# Side chains at the interface of a minibinder and a DUF4440 protein

An arginine, able to offer a positive charge, hydrogen bonds and a long flank for packing, marks one end of this site on a bacterial DUF4440 domain-containing protein. The designs described here were variants of a 71-residue helical minibinder against it.

Target sequence: MNRTFLVGGAISVFFLTSTWSETLSPDAGAVTEVVNGFHDALRRGDAKAAMELLAPDAIILESGSAETREEYQQHHLAEDIAFSRAVTSTNSTLAVHIDGNVAWVSSTSRATGTFNGRQVNSAGVELMVLTNSPAGWRIRAIHWSNHALKKAD

Starting binder: MSKAVREVIKYIEEERELGDITDEQAQKMVDIMEAVEDDDEIDDALQEIRKQFPKKPYLIRFLHQTAQQAR

A model of the two together, with the target as the first chain:
């Protein structure tokens, strides 16, 4: 008989436990799903799904240059897919910040494997900016940088 | 030429040997790198290569890494 537990329950609320409210906003979950969904789409080779997560006016920045959404699709996406399928990446926990209809999400990664006949051992960082609209949260900007790590042999 | 420039050129020639770029593509990239007079021009040269070869983003990424490791 669990009636007793609610004796205080009523209130207690504890909910208190409610710390529930804490950390979890629906937007944080939705933003996390978009970021992870983009990476998952690359890993499974789903170009259409990856592009659907980018806002219409998304920009992709890397190594001092910028690509429009169309340029990313035409010049970069296929190699991102090939790389993501050939190389194992481990990612840090996402650091998510949200202010209204804008979010910024950062993470770090380590990539290891073989791509185009060469060994890869690299560390990377990623910043994504997302915006919310009636169509949902989408990636509005990505910045990537990375560097090679000492070869493990 | 500097060590960093030499290492980038070596990487480009290895990509030619691997068949990832054609002889003509490699020669254009090497010509751009051979025009570099000091290391603070390397990033401009790599951006020029990116402009001429926009469909090779991972090659450009690895050329940047090579230059950084050599400097």
């Amino acid at each position: 008989m669990n009636r007793t537990f609610l004796v205080g329950g009523a209130i207690s609320v504890f909910f208190l436990t409610s710390t529930w409210s804490e950390t979890l906003s629906p937007d944080a979950g939705a933003v996390t799903e978009v970021v992870n969904g983009f990476h998952d789409a690359l890993r499974r080779g789903d170009a259409k799904a990856a592009m659907e997560l980018l806002a219409p006016d998304a920009i992709i920045l890397e190594s001092g240059s910028a690509e429009t959404r169309e340029e990313y699709q035409q010049h970069h996406l296929a190699e991102d897919i090939a790389f993501s399928r050939a190389v194992t990446s481990t990612n840090s926990t996402l650091a998510v910040h949200i202010d209204g209809n804008v979010a910024w999400v950062s993470s770090t990664s380590r990539a290891t494997g073989t791509f185009n006949g060469r060994q890869v051992n690299s560390a990377g960082v990623e910043l994504m900016v997302l915006t919310n609209s009636p169509a949902g949260w989408r990636i509005r900007a990505i910045h990537w940088s990375n560097h090679a790590l000492k070869k493990a042999d | 030429m500097s060590k960093a420039v030499r290492e980038v050129i070596k990487y480009i020639e290895e990509e030619r040997e691997l068949g990832d770029i054609t002889d003509e593509q490699a020669q254009k990239m090497v010509d751009i790198m051979e025009a570099v007079e000091d290391d603070d021009e390397i990033d401009d040269a790599l951006q020029e290569i990116r402009k001429q070869f926009p469909k090779k983003p991972y090659l450009i990424r690895f050329l940047h890494q090579t230059a950084q490791q050599a400097r």

All structures and changes in binding were predicted by computation, not measured.

At the start, the binder's first helix met that arginine, target Arg118. Its third helix touched target Ser63 and Ser65, and the following loop lay against His75. Its fourth helix reached the target's acidic Glu79 and Asp80, aromatic Phe83 and Phe115, and the strand from Asn146 to Ala148.

Each variant was made from the best design so far, called the reference, and compared with it. Substituted residues always belong to the binder, and the partners they touch belong to the target.

## 1. Pro57 to Thr

Pro57, at the beginning of helix 4, packed against target His76 and Glu79. With Thr there, predicted affinity decreased. Thr still touched His76, hydrogen-bonded to the backbone of His75 and used its own backbone to bond to Glu79. These bonds may have been poor compensation for the rigidity and packing of the proline ring.

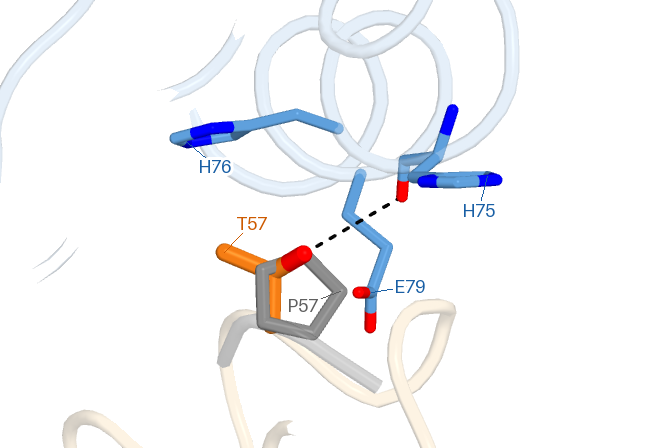
Pro57 to Thr beside His75, His76 and Glu79, with the old side chain gray, the new one orange and target residues blue. Throughout, dashed lines are the polar contacts of just the one model drawn; only those that persist from model to model count as bonds in the text.

## 2. Leu18 to Asp, Arg50 to Glu, Tyr58 to Trp

Leu18 grazed target Asn116 and Arg118, while Arg50 packed and hydrogen-bonded with Ser65. Tyr58 lay against Glu79, Asp80, Phe83 and Phe115, hydrogen-bonding to both acids. The variant underperformed badly in silico, and no reliable binding mode emerged. Trp may have been too bulky for the tyrosine's place, but either new acid could also have been responsible.

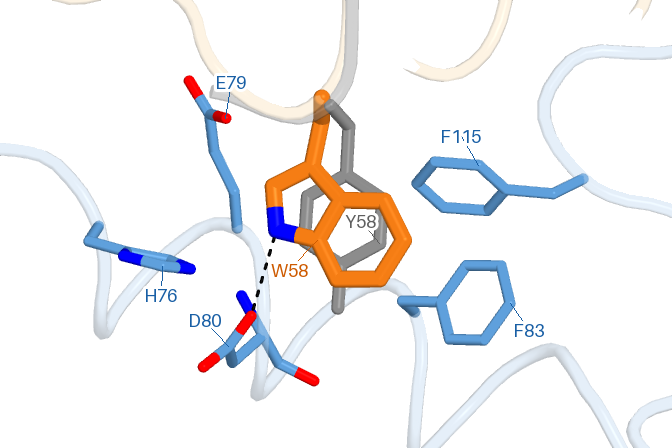
Tyr58 to Trp among target His76, Glu79, Asp80, Phe83 and Phe115.

## 3. Glu14 to Asp, Glu15 to Val, Lys55 to Gly

Both helix 1 glutamates formed salt bridges with target Arg118, and Lys55 in the loop rested on His75. Together, the substitutions were predicted to impair binding severely.

Asp14 and Val15 kept no stable contact, and Gly55 only brushed His75 and Glu79. Binder Tyr11, Gln47 and Arg50 lost hydrogen bonds, while binder Phe62 and Thr66 now reached Arg118. This suggests that the whole binder shifted, though no single substitution can be blamed.

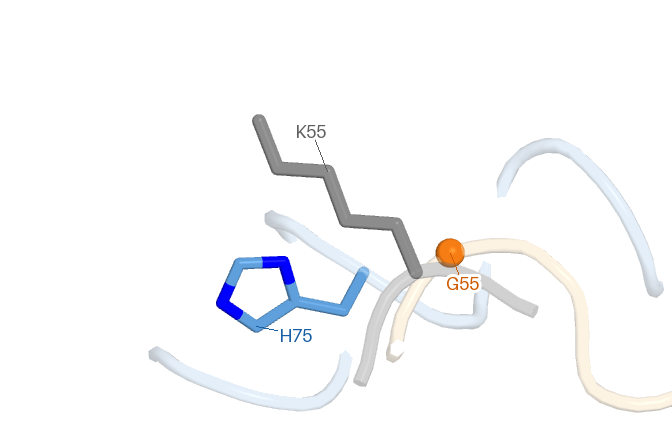
Lys55 to Gly next to target His75.

## 4. Lys3 to Glu, Glu34 to Lys, Gln69 to Ala

Lys3 in helix 1 and Glu34 in helix 2 had no persistent partners, and Gln69 in helix 4 only skimmed target Ala148. Predicted affinity increased, and this variant became the reference, with all three substitutions carried forward.

None of the new residues touched the target steadily, although binder Arg50 gained a salt bridge to target Glu67. An indirect effect of charge distribution or helix stability is possible, but the contacts do not settle the cause.

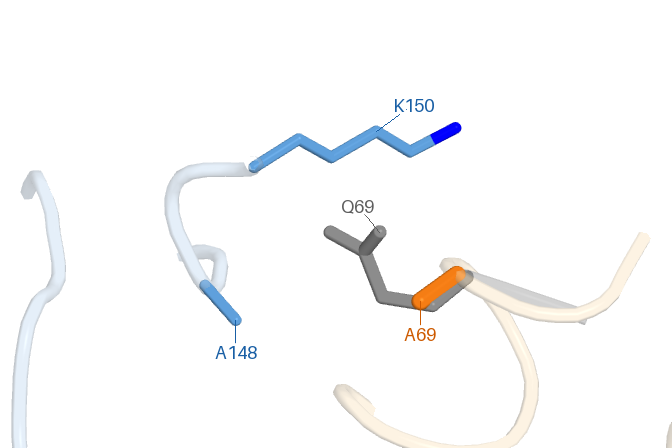
Gln69 to Ala near target Ala148 and Lys150.

## 5. Phe62 to Gln

Phe62 in helix 4 packed against target Phe115. Replacing it brought a large decrease in predicted affinity. Gln62 found no lasting partner, and binder Gln65 left Ala148 while gaining a bond to the backbone of Asn146. A polar amide was probably a poor replacement for a ring against this nonpolar surface.

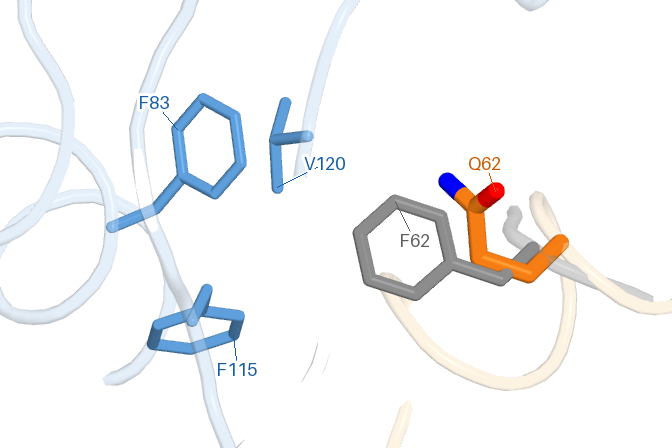
Phe62 to Gln with target Phe83, Phe115 and Val120.

## 6. Leu18 to Gln, Asp20 to Leu, Arg61 to Tyr

In the reference, Leu18 packed on target Arg118, and loop residue Asp20 lightly touched Asn116. Arg61 in helix 4 formed a salt bridge with Glu62 and lay against Asn146. This combination fell far below the reference in silico and could not be placed confidently on the target. Tyr cannot supply the arginine's charge, which may have mattered, but the other substitutions cloud that reading.

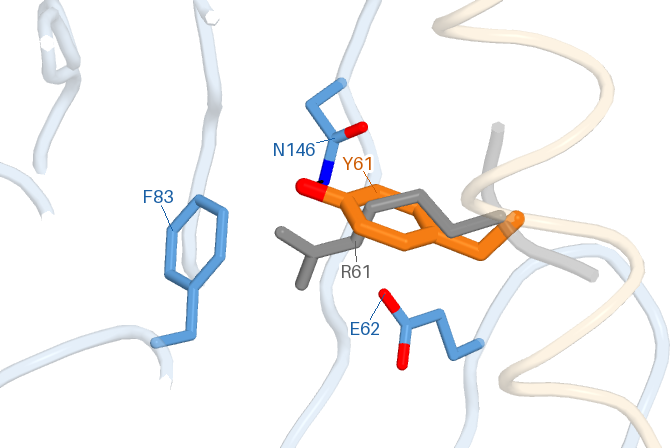
Arg61 to Tyr with target Glu62, Phe83 and Asn146.

## 7. Gln68 to Thr

Gln68, late in helix 4, made only glancing contact with target Asn146 and His147. Predicted affinity was essentially unchanged, and the reference was kept. Thr68 had no steady contact, so the glutamine's light touch had probably contributed little.

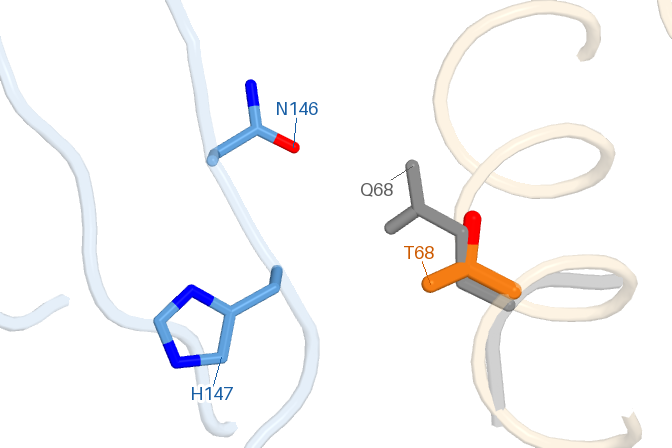
Gln68 to Thr near target Asn146 and His147.

## 8. Pro54 to Asn, Lys55 to Ser, Arg61 to Leu

Pro54 and Lys55 both packed on target His75, while Arg61 engaged Glu62 and Asn146. Predicted affinity dropped sharply, leaving no dependable model of the complex. Altering the loop and removing the charge facing Glu62 may have loosened two parts of the interface at once.

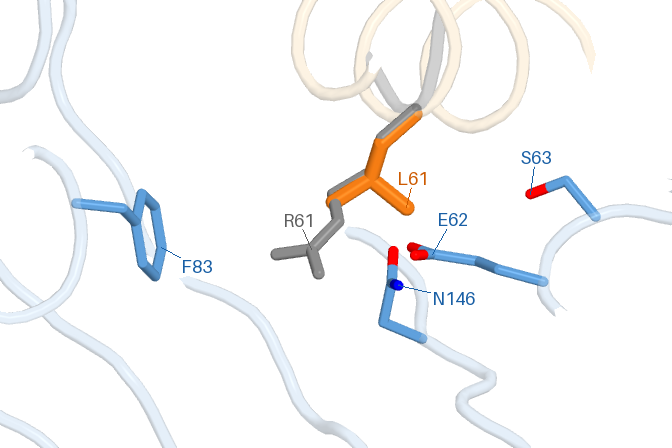
Arg61 to Leu, overlaid on the earlier design's pose, with target Glu62, Ser63, Phe83 and Asn146.

## 9. Phe62 to Leu

Here the ring that lay against target Phe115 gave way to a branched aliphatic side chain. The change was predicted to impair binding greatly, and the binder's placement became uncertain. Since Leu is hydrophobic and fared badly just as Gln had, the position probably needed the size or flat face of an aromatic ring.

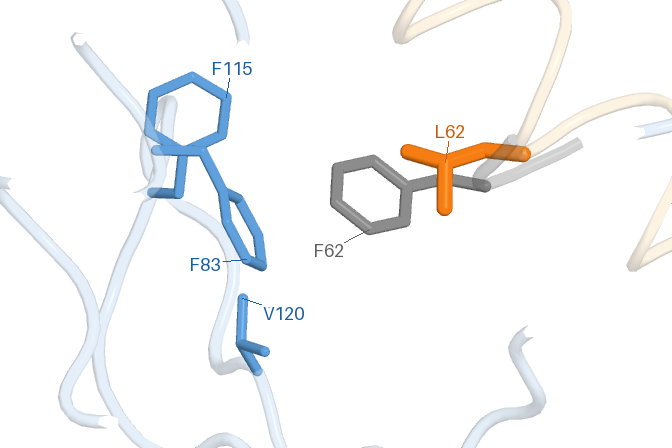
Phe62 to Leu with target Phe83, Phe115 and Val120.

## 10. Lys56 to Glu

Lys56, in the loop before helix 4, was only marginally in contact with target Glu79. The variant underperformed by a wide margin in silico. Glu56 put a negative charge close to Glu79, and binder Leu18 lost its packing on Arg118. Repulsion is the likely explanation, showing how a residue with little direct contact can still matter through charge.

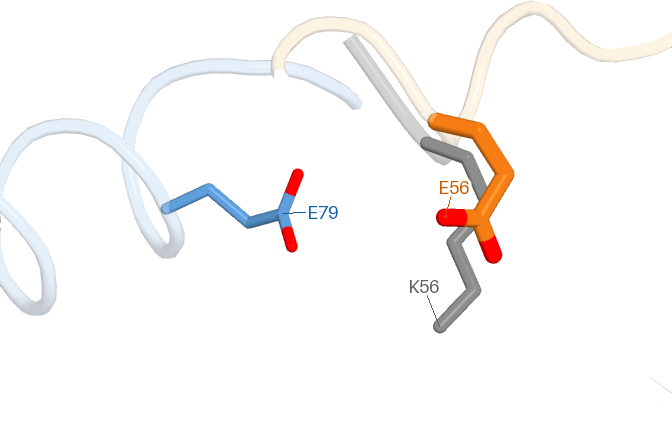
Lys56 to Glu beside target Glu79.

## 11. Pro54 to Asn

This substitution, previously part of variant 8, was now made alone at the loop proline resting on target His75. Predicted affinity decreased, though less drastically than in that combination. Asn54 still packed on His75, so the contacts offer no clear explanation. Proline may have helped by holding the loop in shape.

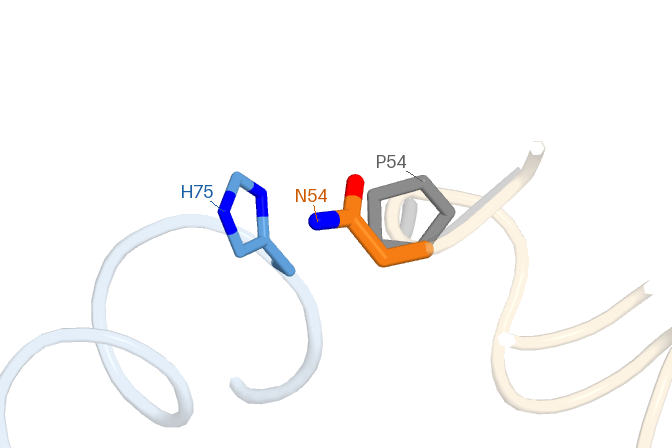
Pro54 to Asn against target His75.

## 12. Gln47 to Ser

Gln47 in helix 3 hydrogen-bonded to target Ser65 and to the backbone of Ser63. The serine variant underperformed the reference in silico. Ser47 made no stable contact, presumably because it was too short to span the gap, despite also being polar.

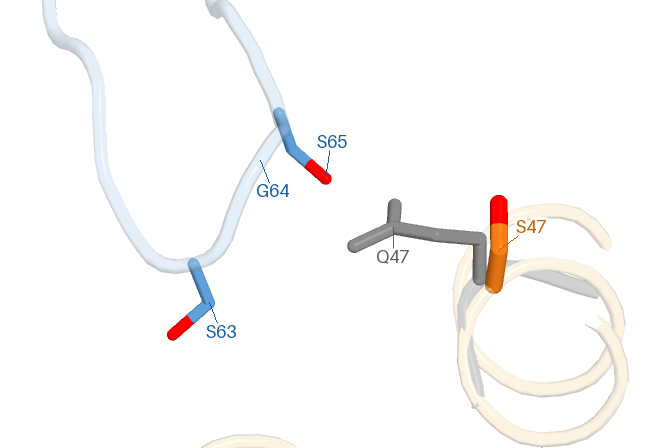
Gln47 to Ser facing target Ser63, Gly64 and Ser65.

## 13. Asp20 to Glu, Pro54 to Gly, Arg61 to Val

Asp20 had brushed target Asn116, Pro54 had packed on His75, and Arg61 had met Glu62 and Asn146. A steep fall in predicted affinity followed.

Glu20 packed on Asn116, but Gly54 lost His75, which binder Pro57 now touched. Val61 contacted Glu62 with no charge to offer it, and binder Tyr11 and Gln47 lost hydrogen bonds. A looser loop and the missing salt bridge are plausible causes that cannot be separated here.

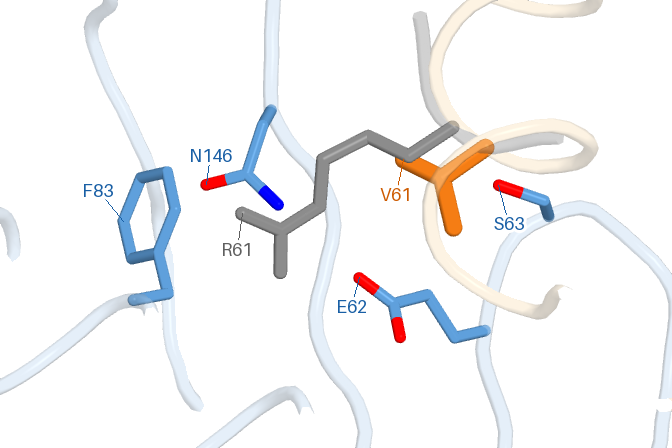
Arg61 to Val with target Glu62, Ser63, Phe83 and Asn146.

## 14. Glu15 to Tyr, Pro57 to Ile, Tyr58 to Phe

Glu15 packed and formed a salt bridge with target Arg118. Pro57 touched His76 and Glu79, and Tyr58 sat between the target's acids and phenylalanines. The set was predicted to impair binding heavily, and it yielded no trustworthy pose. Phe lacks the hydroxyl that presumably bonded to Asp80, but losing Pro57 or adding bulk beside Arg118 could also have contributed.

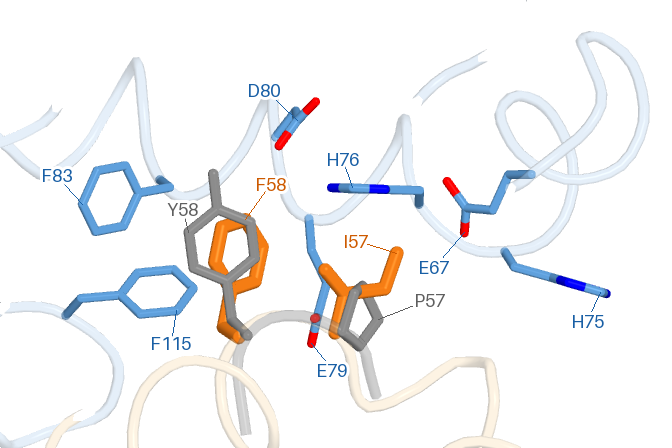
Tyr58 to Phe and Pro57 to Ile, overlaid on the earlier design's pose, with target Glu67, His75, His76, Glu79, Asp80, Phe83 and Phe115.

## 15. Tyr11 to Pro, Pro54 to Ser, Pro57 to Ser

Tyr11 packed on target Arg118 and hydrogen-bonded to it through both side chain and backbone. The two prolines covered His75, His76 and Glu79. In silico, this variant underperformed severely, with no well-defined binding mode. Proline may have distorted helix 1, and both serines fell at positions where replacing proline had already been unfavorable.

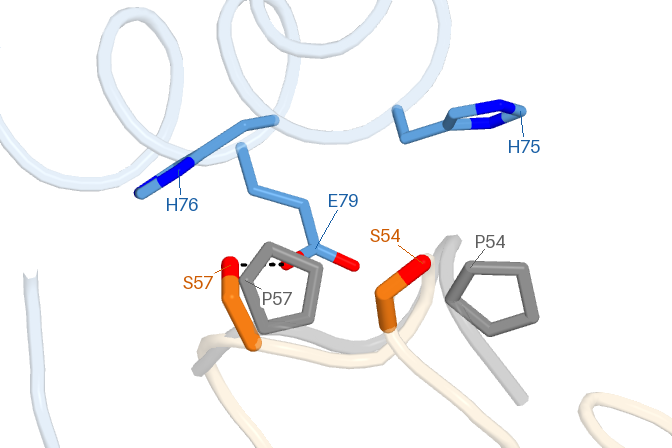
Pro57 to Ser and Pro54 to Ser near target His75, His76 and Glu79.

## 16. Tyr58 to Asn

Tyr58, which contacted target Glu79, Asp80, Phe83 and Phe115, was this time replaced alone. Predicted affinity decreased greatly, and the complex could not be modelled with confidence. Asn can form hydrogen bonds, but probably lacked the reach and ring surface to serve both the acids and the phenylalanines.

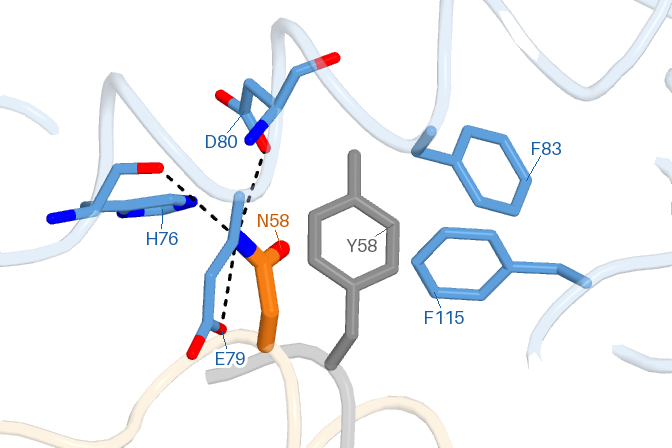
Tyr58 to Asn among target His76, Glu79, Asp80, Phe83 and Phe115.

## 17. Lys56 to Pro

The lysine at the edge of target Glu79 was exchanged for an uncharged, rigid residue. This was predicted to impair binding strongly, and no convincing pose remained. Like Glu, Pro removed the positive charge near Glu79, and it may also have forced an unsuitable backbone shape on the loop.

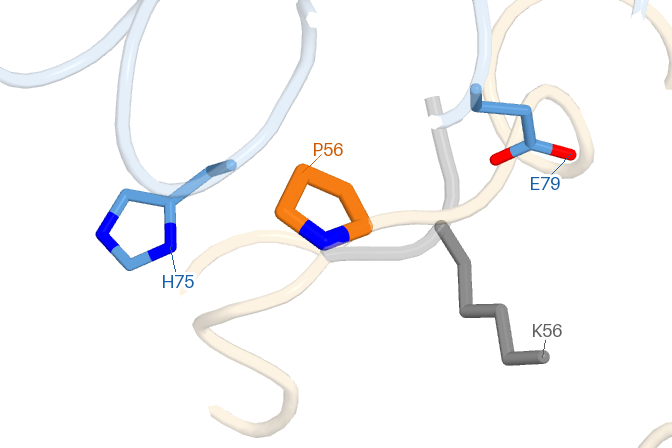
Lys56 to Pro near target His75 and Glu79.

## 18. Glu15 to Ser

Glu15 lay along target Arg118 and shared it with binder Glu14, each forming a salt bridge. The variant outperformed the reference in silico and replaced it, so Ser15 was carried forward.

Ser15 hydrogen-bonded to Arg118. Elsewhere, binder Asp20 now packed and hydrogen-bonded with target Asn116, and binder Lys56 formed a salt bridge with Glu79. With Glu14 still supplying charge, a small polar residue may have let the binder settle more closely. Val and Tyr at this position had come only with other changes, so they offer no clean comparison.

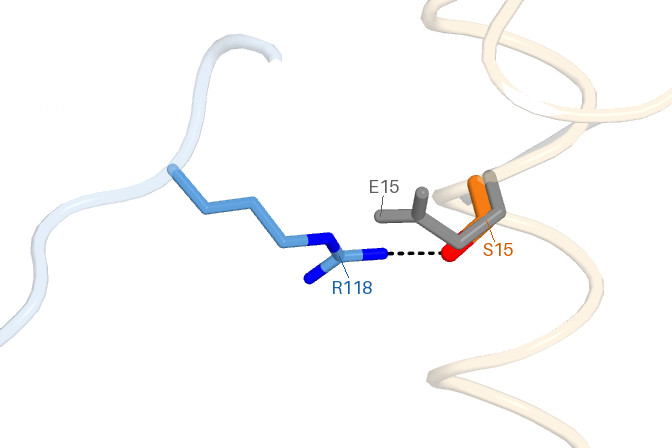
Glu15 to Ser beside target Arg118.

## 19. Arg50 to Asp

Arg50 in helix 3 packed against target Ser65 and hydrogen-bonded to it. Reversing its charge lowered predicted affinity. Asp50 kept a hydrogen bond to Ser65 but lost the packing. A short acid probably also suited the neighborhood of target Glu62 and Glu67 less well than a long base did.

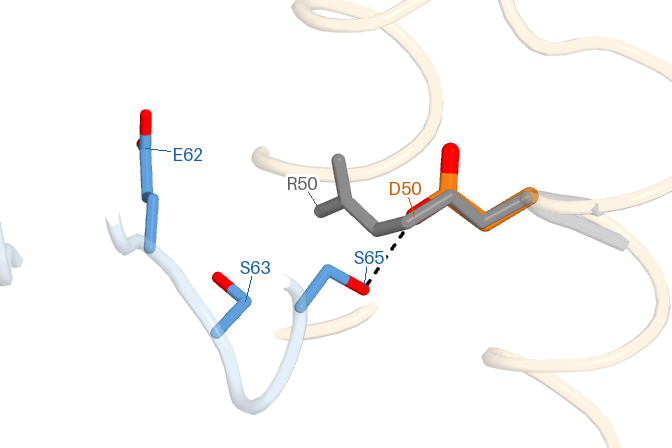
Arg50 to Asp with target Glu62, Ser63 and Ser65.

## The final design and the target's preferences

The best design was variant 18, carrying Lys3 to Glu, Glu15 to Ser, Glu34 to Lys and Gln69 to Ala. It far outperformed the starting binder in silico, with a confidently predicted interface.

Final binder: MSEAVREVIKYIEESRELGDITDEQAQKMVDIMKAVEDDDEIDDALQEIRKQFPKKPYLIRFLHQTAQAAR

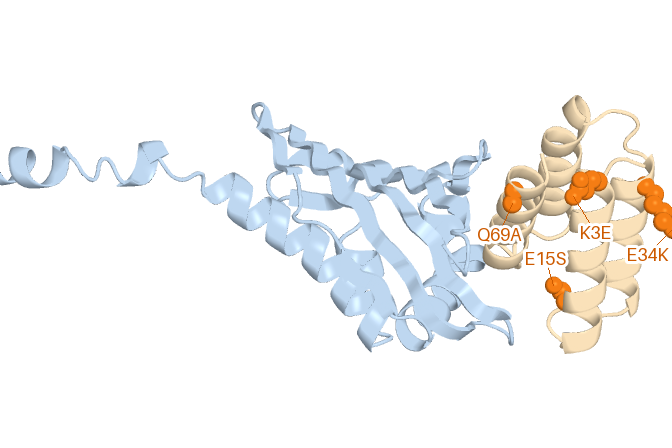
The final complex, with the target pale blue, the binder pale orange and side chains that differ from the start as orange spheres.

The predictions favored an aromatic core in helix 4: binder Tyr58 between the target's acids and phenylalanines, and binder Phe62 against Phe115. They also favored prolines at binder positions 54 and 57 against the target's histidines, and a long polar Gln47 reaching Ser63.

Positive side chains were preferred at binder positions 56, facing target Glu79, and 50, near Ser65. Binder Arg61 probably served likewise against Glu62, although it was never changed alone. At target Arg118, the favored arrangement combined binder Tyr11, Glu14 and Leu18 with a small polar Ser15, of which only the serine was tested in isolation.

Binder position 68 tolerated a change. What the predictions argued against was an acid at binder position 50 or 56, proline at 56, loss of either existing interface proline, a short side chain at 47, and a nonaromatic residue at 58 or 62.